# Mutating a nanobody against a DUF6455 protein

The target is a DUF6455 domain-containing protein from Paracoccaceae, and the sequence shown may be just one domain of it.

Target sequence: MMGYVEAPKAWGLTRGMGRVVGVNLTDAVVEGWLTRGELADLVDRCQACGRSEDCTRWLAHVVRAEALPAFCPNKAGIESLVAR

Starting binder, a nanobody (VHH): EVQLVESGGGLVQPGGSLRLSCAASGRTSSTNVMGWYRQAPGKGRELVAGIRSDDGHTGYADSVKGRFTISRDNAKNTLYLQMNSLRPEDTAVYYCAFNVGKYFILRPSAVDYWGQGTLVTVSS

Modelled complex:
Amino acid sequence: MMGYVEAPKAWGLTRGMGRVVGVNLTDAVVEGWLTRGELADLVDRCQACGRSEDCTRWLAHVVRAEALPAFCPNKAGIESLVAR
Amino acid sequence: EVQLVESGGGLVQPGGSLRLSCAASGRTSSTNVMGWYRQAPGKGRELVAGIRSDDGHTGYADSVKGRFTISRDNAKNTLYLQMNSLRPEDTAVYYCAFNVGKYFILRPSAVDYWGQGTLVTVSS
């Protein structure tokens, strides 16, 4: 239930990947496009990813992008929520 | 291949109601998401309501929440959008959409199948 609280690094990276492509994950949950369980699944995938260093480096150099990098296990799930 | 046919659009006064229908036919997957998008003049298409086949979970854009209700009759393979308390800003062409898989698709270019659209005009 509190997976993102128990994994603050994974939550931060997941949220950062969303924001770079214009997705607010919290708003998606409020609007019903994403359930709380699905949000927890995104964070869990990021926690198990093993590529946090690559992810952190990418986020440090990218303000906005049209697509997430191929290594991100959440690429498909997050990109489906891009409204444009 | 999936075919979608919308109906129910028209002219209505502010505060009025309309019910849109979308008949789906063809080869469909058991896991899918259907939704209604709208496109106002000069704007892009936006997802306004969606429903998942597996659990019936629904989503609504903030601008229509509480006024629009999406529903689906699986026996007839028909999607509905009940639109109440209509406002001039709801004026748009409304499109039915069908997507394979369980995730809502907000990005219009990622939608698998579109209907032809039905015009809704809300004007005094």

Numbering is sequential along each chain, with no antibody scheme. Every structure and binding effect here is a prediction; none of these binders has been made or assayed.

The site joins two stretches of the target's helix and loop, Val30 to Glu38 and Ala76 to Arg84. The starting binder meets the first with its framework and CDR2, while CDR3 touches both. Each mutant is built from, and compared with, the best binder so far: the working design.

## 1. I105E+L106K

Q: Is I105E+L106K predicted to make the binder less effective at binding the target?

A: No, more effective, so both mutations enter the working design. In CDR3, Glu105 rests against target Ser80, which isoleucine only grazed. Lys106 loses leucine's contact with target Ala83 but keeps Trp33, Leu81 and the backbone hydrogen bond with Ser80, plausibly because lysine's long stem can pack much like leucine. Binder Arg107 also gains packing and a hydrogen bond at target Glu79. Neither mutation can be credited alone.

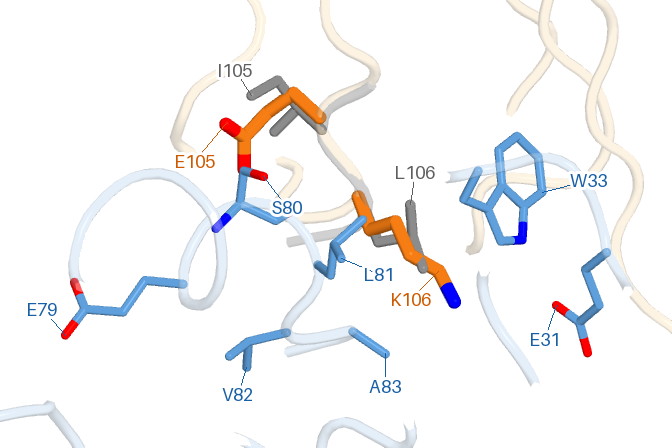
I105E+L106K near target Trp33, Ser80 and Leu81, with old side chains gray, new ones orange and target residues blue. Only one of the repeated predictions is pictured each time, with dashes for its possible hydrogen bonds; the text follows the consensus of the predictions, so the two can differ.

## 2. Y103F+F104S

Q: After Y103F+F104S, is this a worse predicted binder than the working design?

A: Yes, far worse. Binder Tyr103 lay against target Glu38, and Phe104 against target Trp33; the mutant has no reliable placement. Losing the ring at 104 is a bigger change than losing a hydroxyl at 103, making it the likelier cause.

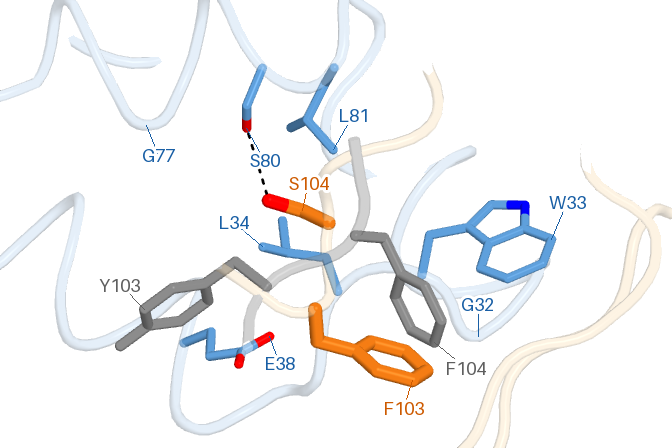
Y103F+F104S with target Trp33 and Glu38.

## 3. G50K+F104G

Q: Does G50K+F104G leave predicted binding better or worse?

A: Much worse, with no dependable binding arrangement. Binder Gly50 in CDR2 only brushed target Trp33, while Phe104 packed against it. Lysine may crowd that tryptophan, and glycine offers it no side chain.

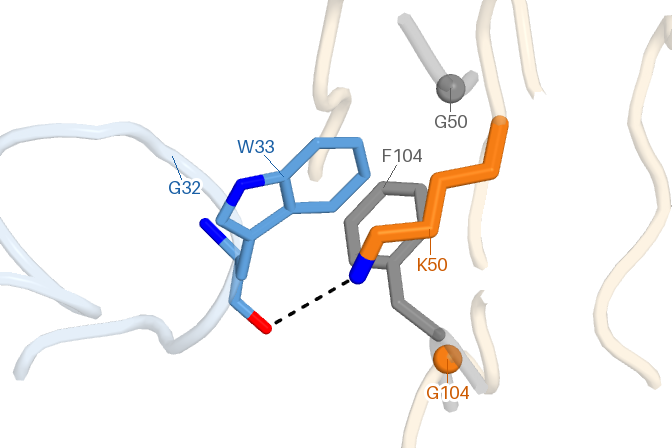
G50K+F104G with target Gly32 and Trp33.

## 4. V33T+Y103N

Q: Is V33T+Y103N expected to weaken binding?

A: No, it strengthens predicted binding, and both mutations are kept. Binder position 33 in CDR1 has no lasting target contact before or after. Asn103 gives up tyrosine's packing on target Glu38 and just skims Gly77 and Ser80. These contacts do not explain the gain.

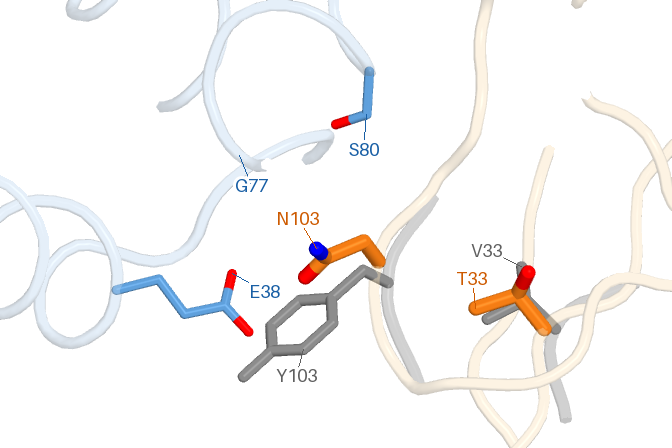
V33T+Y103N with target Glu38, Gly77 and Ser80.

## 5. R52M+G59H

Q: Does the binder fall behind the working design in predicted binding after R52M+G59H?

A: Yes, it does worse. In CDR2, Arg52 formed a salt bridge with target Glu38, and Gly59 lightly touched target Glu31 through Trp33. The mutant sits differently, with Met52 on target Val63 and Arg64, and His59 on Val63. Lost charge or added bulk could each dislodge it.

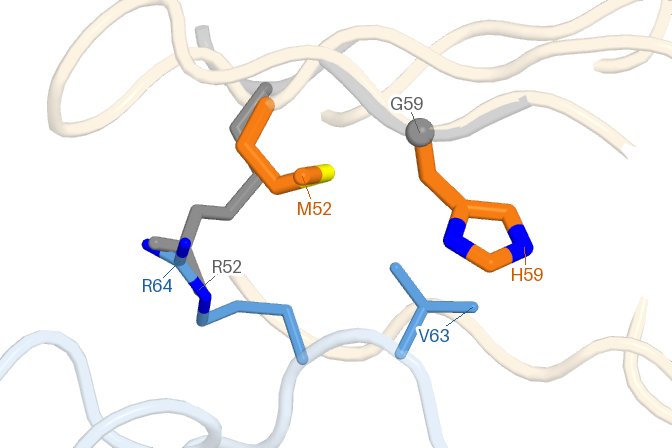
R52M+G59H near target Val63 and Arg64, with the old binder laid onto the new pose.

## 6. R52T+N103R

Q: Better or worse: where does R52T+N103R leave predicted binding?

A: Far worse. Binder Thr52, short and neutral, cannot replace the salt bridge to target Glu38. Binder Arg103 loses asparagine's light touch on target Gly77 and Ser80. Neither new residue holds a steady contact.

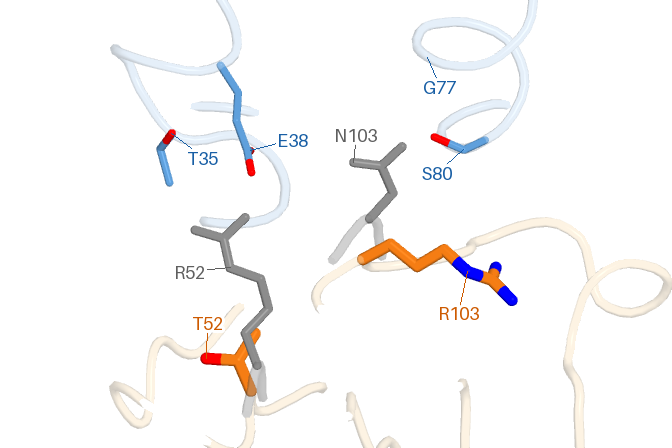
R52T+N103R with target Glu38, Gly77 and Ser80.

## 7. F104Y+R107N

Q: Does F104Y+R107N make the binder less effective in the prediction?

A: Yes, much less, and its position becomes uncertain. In the working design, Phe104 packs on target Trp33 and hydrogen-bonds through its backbone to Ser80. Binder Arg107 lies along target Glu79, Val82 and Arg84, holding Glu79 by salt bridge and hydrogen bond. Asparagine lacks that reach and charge, though tyrosine's hydroxyl may contribute to the loss.

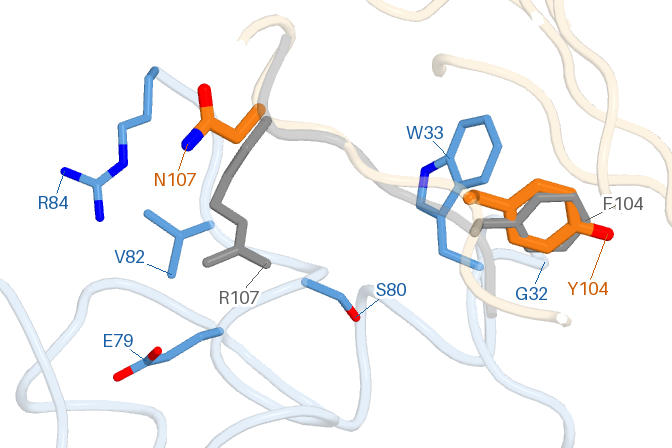
F104Y+R107N with target Trp33, Glu79, Val82 and Arg84.

## 8. R52I+H57N

Q: With R52I+H57N, is the binder predicted to be worse than the working design?

A: Yes, by a wide margin, and no convincing complex emerges. Isoleucine cannot form binder Arg52's salt bridge to target Glu38. Its CDR2 neighbor His57 hydrogen-bonded to the backbone of target Gly32 and packed on Thr35, so two attachments change together.

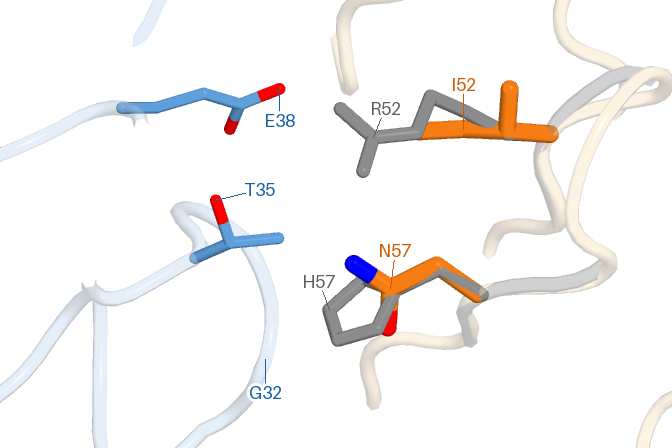
R52I+H57N laid onto the earlier design's pose, with target Gly32, Thr35 and Glu38.

## 9. H57A+F104L

Q: Is computed binding better or worse with H57A+F104L?

A: Far worse; the binder cannot be placed reliably. Binder Ala57 has no side-chain group to hydrogen-bond with target Gly32. Leu104 remains hydrophobic but lacks the flat ring that met target Trp33. Either loss could matter.

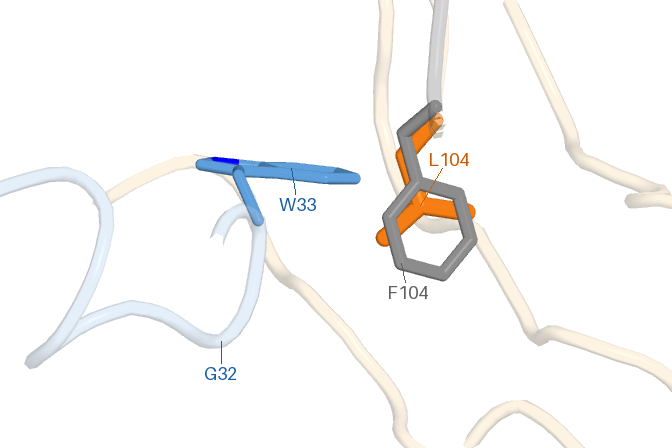
F104L with target Gly32 and Trp33.

## 10. F104W+R107L

Q: Is F104W+R107L predicted to reduce the binder's hold on the target?

A: Yes, greatly, leaving no trustworthy pose. Binder Trp104 stays aromatic but may be too large beside target Trp33. Binder Leu107 can offer target Glu79 neither arginine's charge nor its side-chain hydrogen bond.

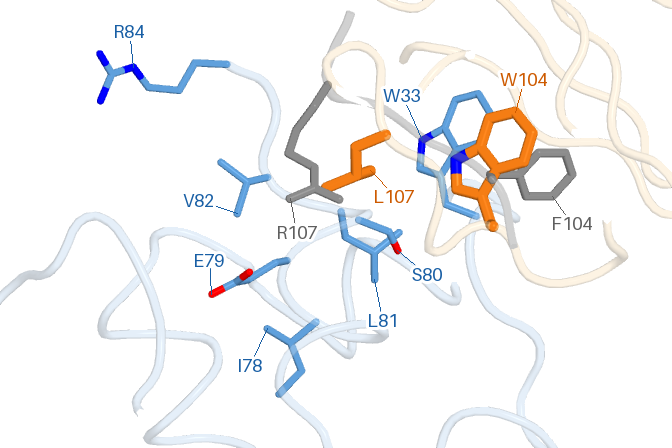
F104W+R107L laid onto the earlier design's pose, with target Trp33, Glu79 and Val82.

## 11. F104G+P108S

Q: After F104G+P108S, should we expect a worse binder than the working design?

A: Yes, a far worse one, with no clear placement. The binder loses its ring against target Trp33. Binder Pro108 only grazed target Arg84, but removing proline while introducing glycine may also loosen CDR3.

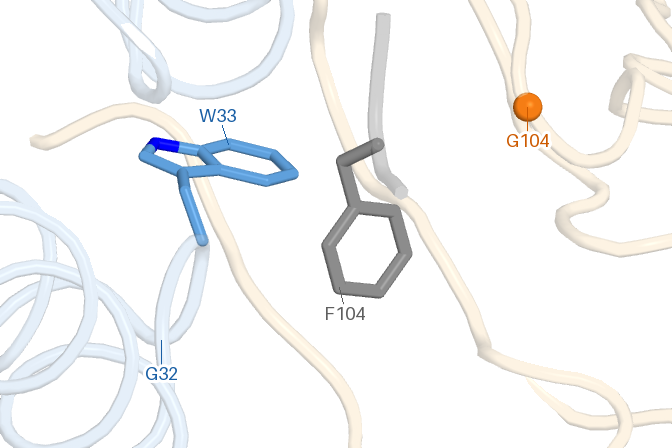
F104G laid onto the earlier design's pose, with target Gly32 and Trp33.

## 12. H57N+F104Y

Q: Does H57N+F104Y move predicted binding up or down?

A: Down. Binder Asn57 preserves the contacts with target Gly32 and Thr35. Tyr104 still packs on target Trp33 but loses its backbone hydrogen bond to Ser80. Elsewhere, binder Asn103 settles against target Ser80 and Lys106 gains a salt bridge to target Glu31, without making up the deficit. Since this mutant keeps a pose, the arginine losses probably drove the larger setbacks in mutants 7 and 8.

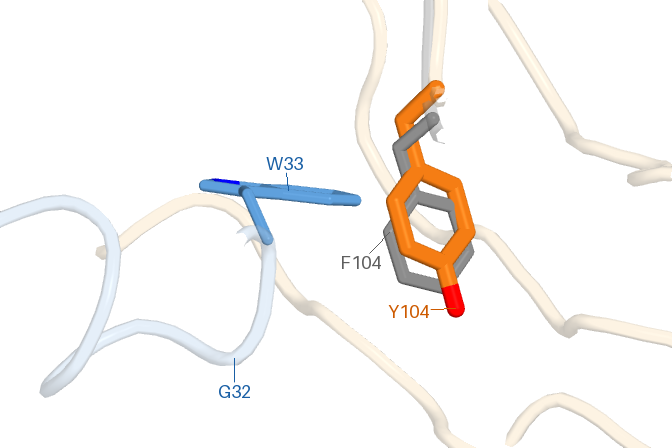
F104Y with target Gly32 and Trp33.

## 13. T31I+N103R

Q: Does T31I+N103R render the binder less effective, as modelled?

A: No, more effective, and both mutations are carried forward. Binder position 31 in CDR1 makes no steady target contact either way. Arg103 packs on target Gly77, which asparagine only skimmed, and binder Lys106 gains a salt bridge to target Glu31. Glycine's exposed backbone may suit a long side chain lying across it, although neither mutation is isolated. N103R also appeared in mutant 6, which points to R52T as the problem there.

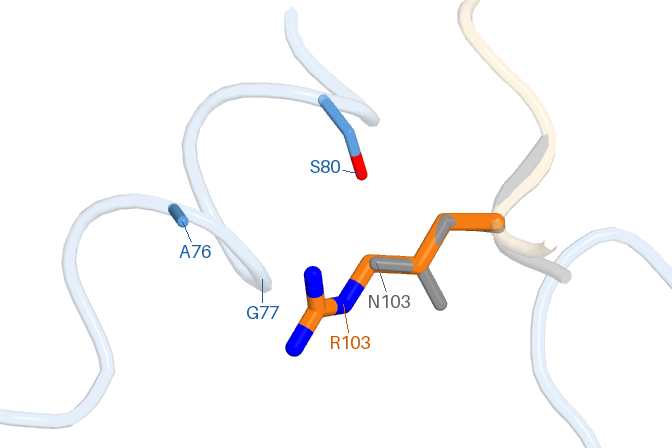
N103R with target Ala76, Gly77 and Ser80.

## 14. F104L+K106F

Q: Is the predicted binder poorer than the working design after F104L+K106F?

A: Yes, far poorer, and its pose is unresolved. Binder Phe104 and Lys106 both packed on target Trp33. Moving the ring to 106 evidently does not compensate, and it removes the charge that paired with target Glu31.

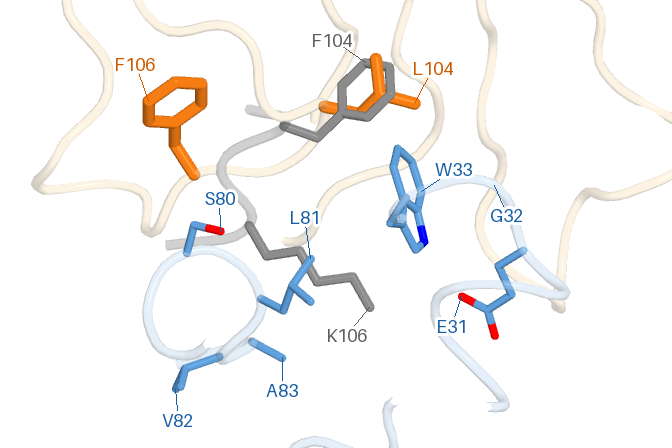
F104L+K106F laid onto the earlier design's pose, with target Glu31, Trp33 and Leu81.

## 15. R107A+P108A

Q: Does R107A+P108A leave the binder better or worse in predicted binding?

A: Much worse. Binder Ala107 keeps the backbone hydrogen bond with target Val82 and packs on Arg84, but loses the Val82 packing and every link to Glu79. Ala108 loses proline's faint touch on target Ala83 and Arg84. Backbone pairing alone appears insufficient.

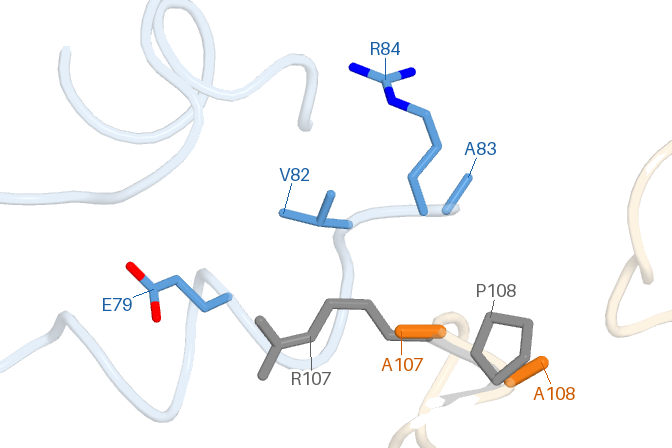
R107A+P108A with target Glu79, Val82, Ala83 and Arg84.

## 16. G59R+R103Y

Q: Is G59R+R103Y expected to make binding less effective?

A: Yes, far less, with no credible placement. Binder Gly59 lay beside target Glu31, Gly32 and Trp33, where arginine may not fit despite the nearby negative charge. The return of tyrosine at 103 also removes the arginine that covered target Gly77.

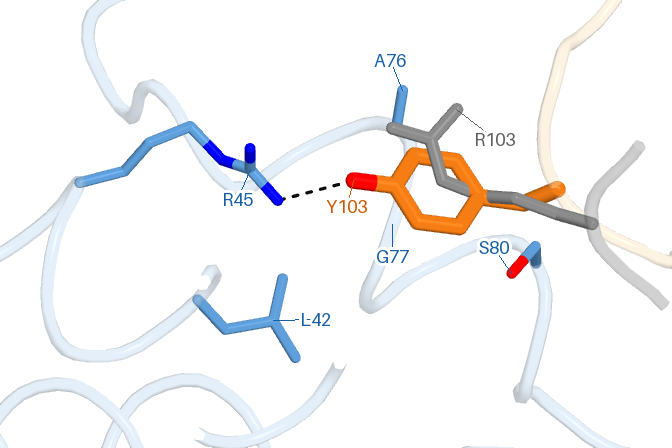
R103Y with target Ala76, Gly77 and Ser80.

## 17. R103Y+E105R

Q: Is predicted binding worse after R103Y+E105R than in the working design?

A: Yes, far worse. Binder Tyr103 packs on target Leu34 and Glu38 as well as Gly77, but Arg105 only brushes target Ser80, where glutamate packed. Binder Arg107 gains a hydrogen bond to the backbone of target Arg84 while losing its hydrogen bond and packing at Glu79. That shift may outweigh tyrosine's broader contact.

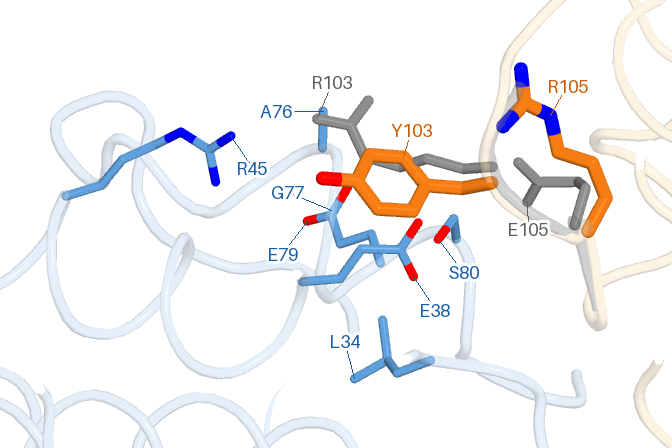
R103Y+E105R with target Leu34, Glu38, Gly77, Glu79 and Ser80.

## 18. R103S+P108A

Q: Does R103S+P108A leave us with better or worse predicted binding?

A: Worse. Binder Ser103 and Ala108 make no steady contacts, giving up target Gly77 and the light touch on Ala83 and Arg84. Binder Lys106 also loses its salt bridge to target Glu31, and Arg107 its backbone bond with target Val82, suggesting that the flanking residues help position the loop.

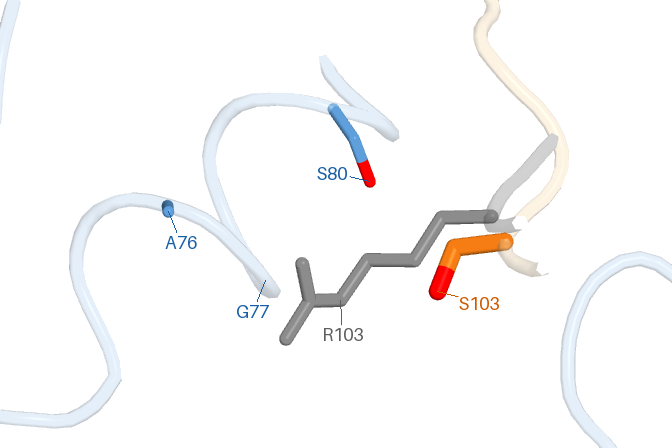
R103S with target Ala76, Gly77 and Ser80.

## What the target wants from a binder

The best design overall is mutant 13, carrying T31I+V33T+Y103R+I105E+L106K. It is predicted to bind far better than the starting binder, with a confidently modelled interface.

Final sequence: EVQLVESGGGLVQPGGSLRLSCAASGRTSSINTMGWYRQAPGKGRELVAGIRSDDGHTGYADSVKGRFTISRDNAKNTLYLQMNSLRPEDTAVYYCAFNVGKRFEKRPSAVDYWGQGTLVTVSS

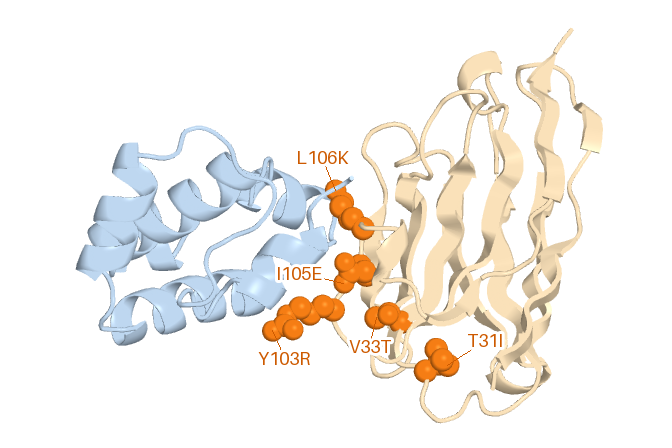
The final complex, with the target pale blue, the binder pale orange and side chains that differ from the start as orange spheres.

The predictions favor a hydrophobic center around target Trp33, formed by binder Leu47, Phe104 and the stem of Lys106. Every mutant replacing Phe104 fares worse, even with another aromatic ring, although each carries a second mutation.

Around that center, they favor long, positive side chains facing the target's glutamates: binder Arg52 to Glu38, Lys106 to Glu31 and Arg107 to Glu79. The favored CDR3 also has Arg103 over target Gly77, Glu105 against Ser80, backbone hydrogen bonds to Ser80 and Val82, and proline at 108.

Binder His57, Tyr60 and Lys65 hydrogen-bond to the target backbone at Gly32, Glu31 and Val30, respectively. Binder Asp62 sits near the like-charged target Glu31, a possible repulsion that no mutant probes.

The predictions discourage neutral replacements for binder Arg52 and Arg107 and, more tentatively, bulk at Gly50 or Gly59. Positive charge appears to help only where it fits, since the mutants carrying G50K, G59R or E105R all have far worse predicted binding.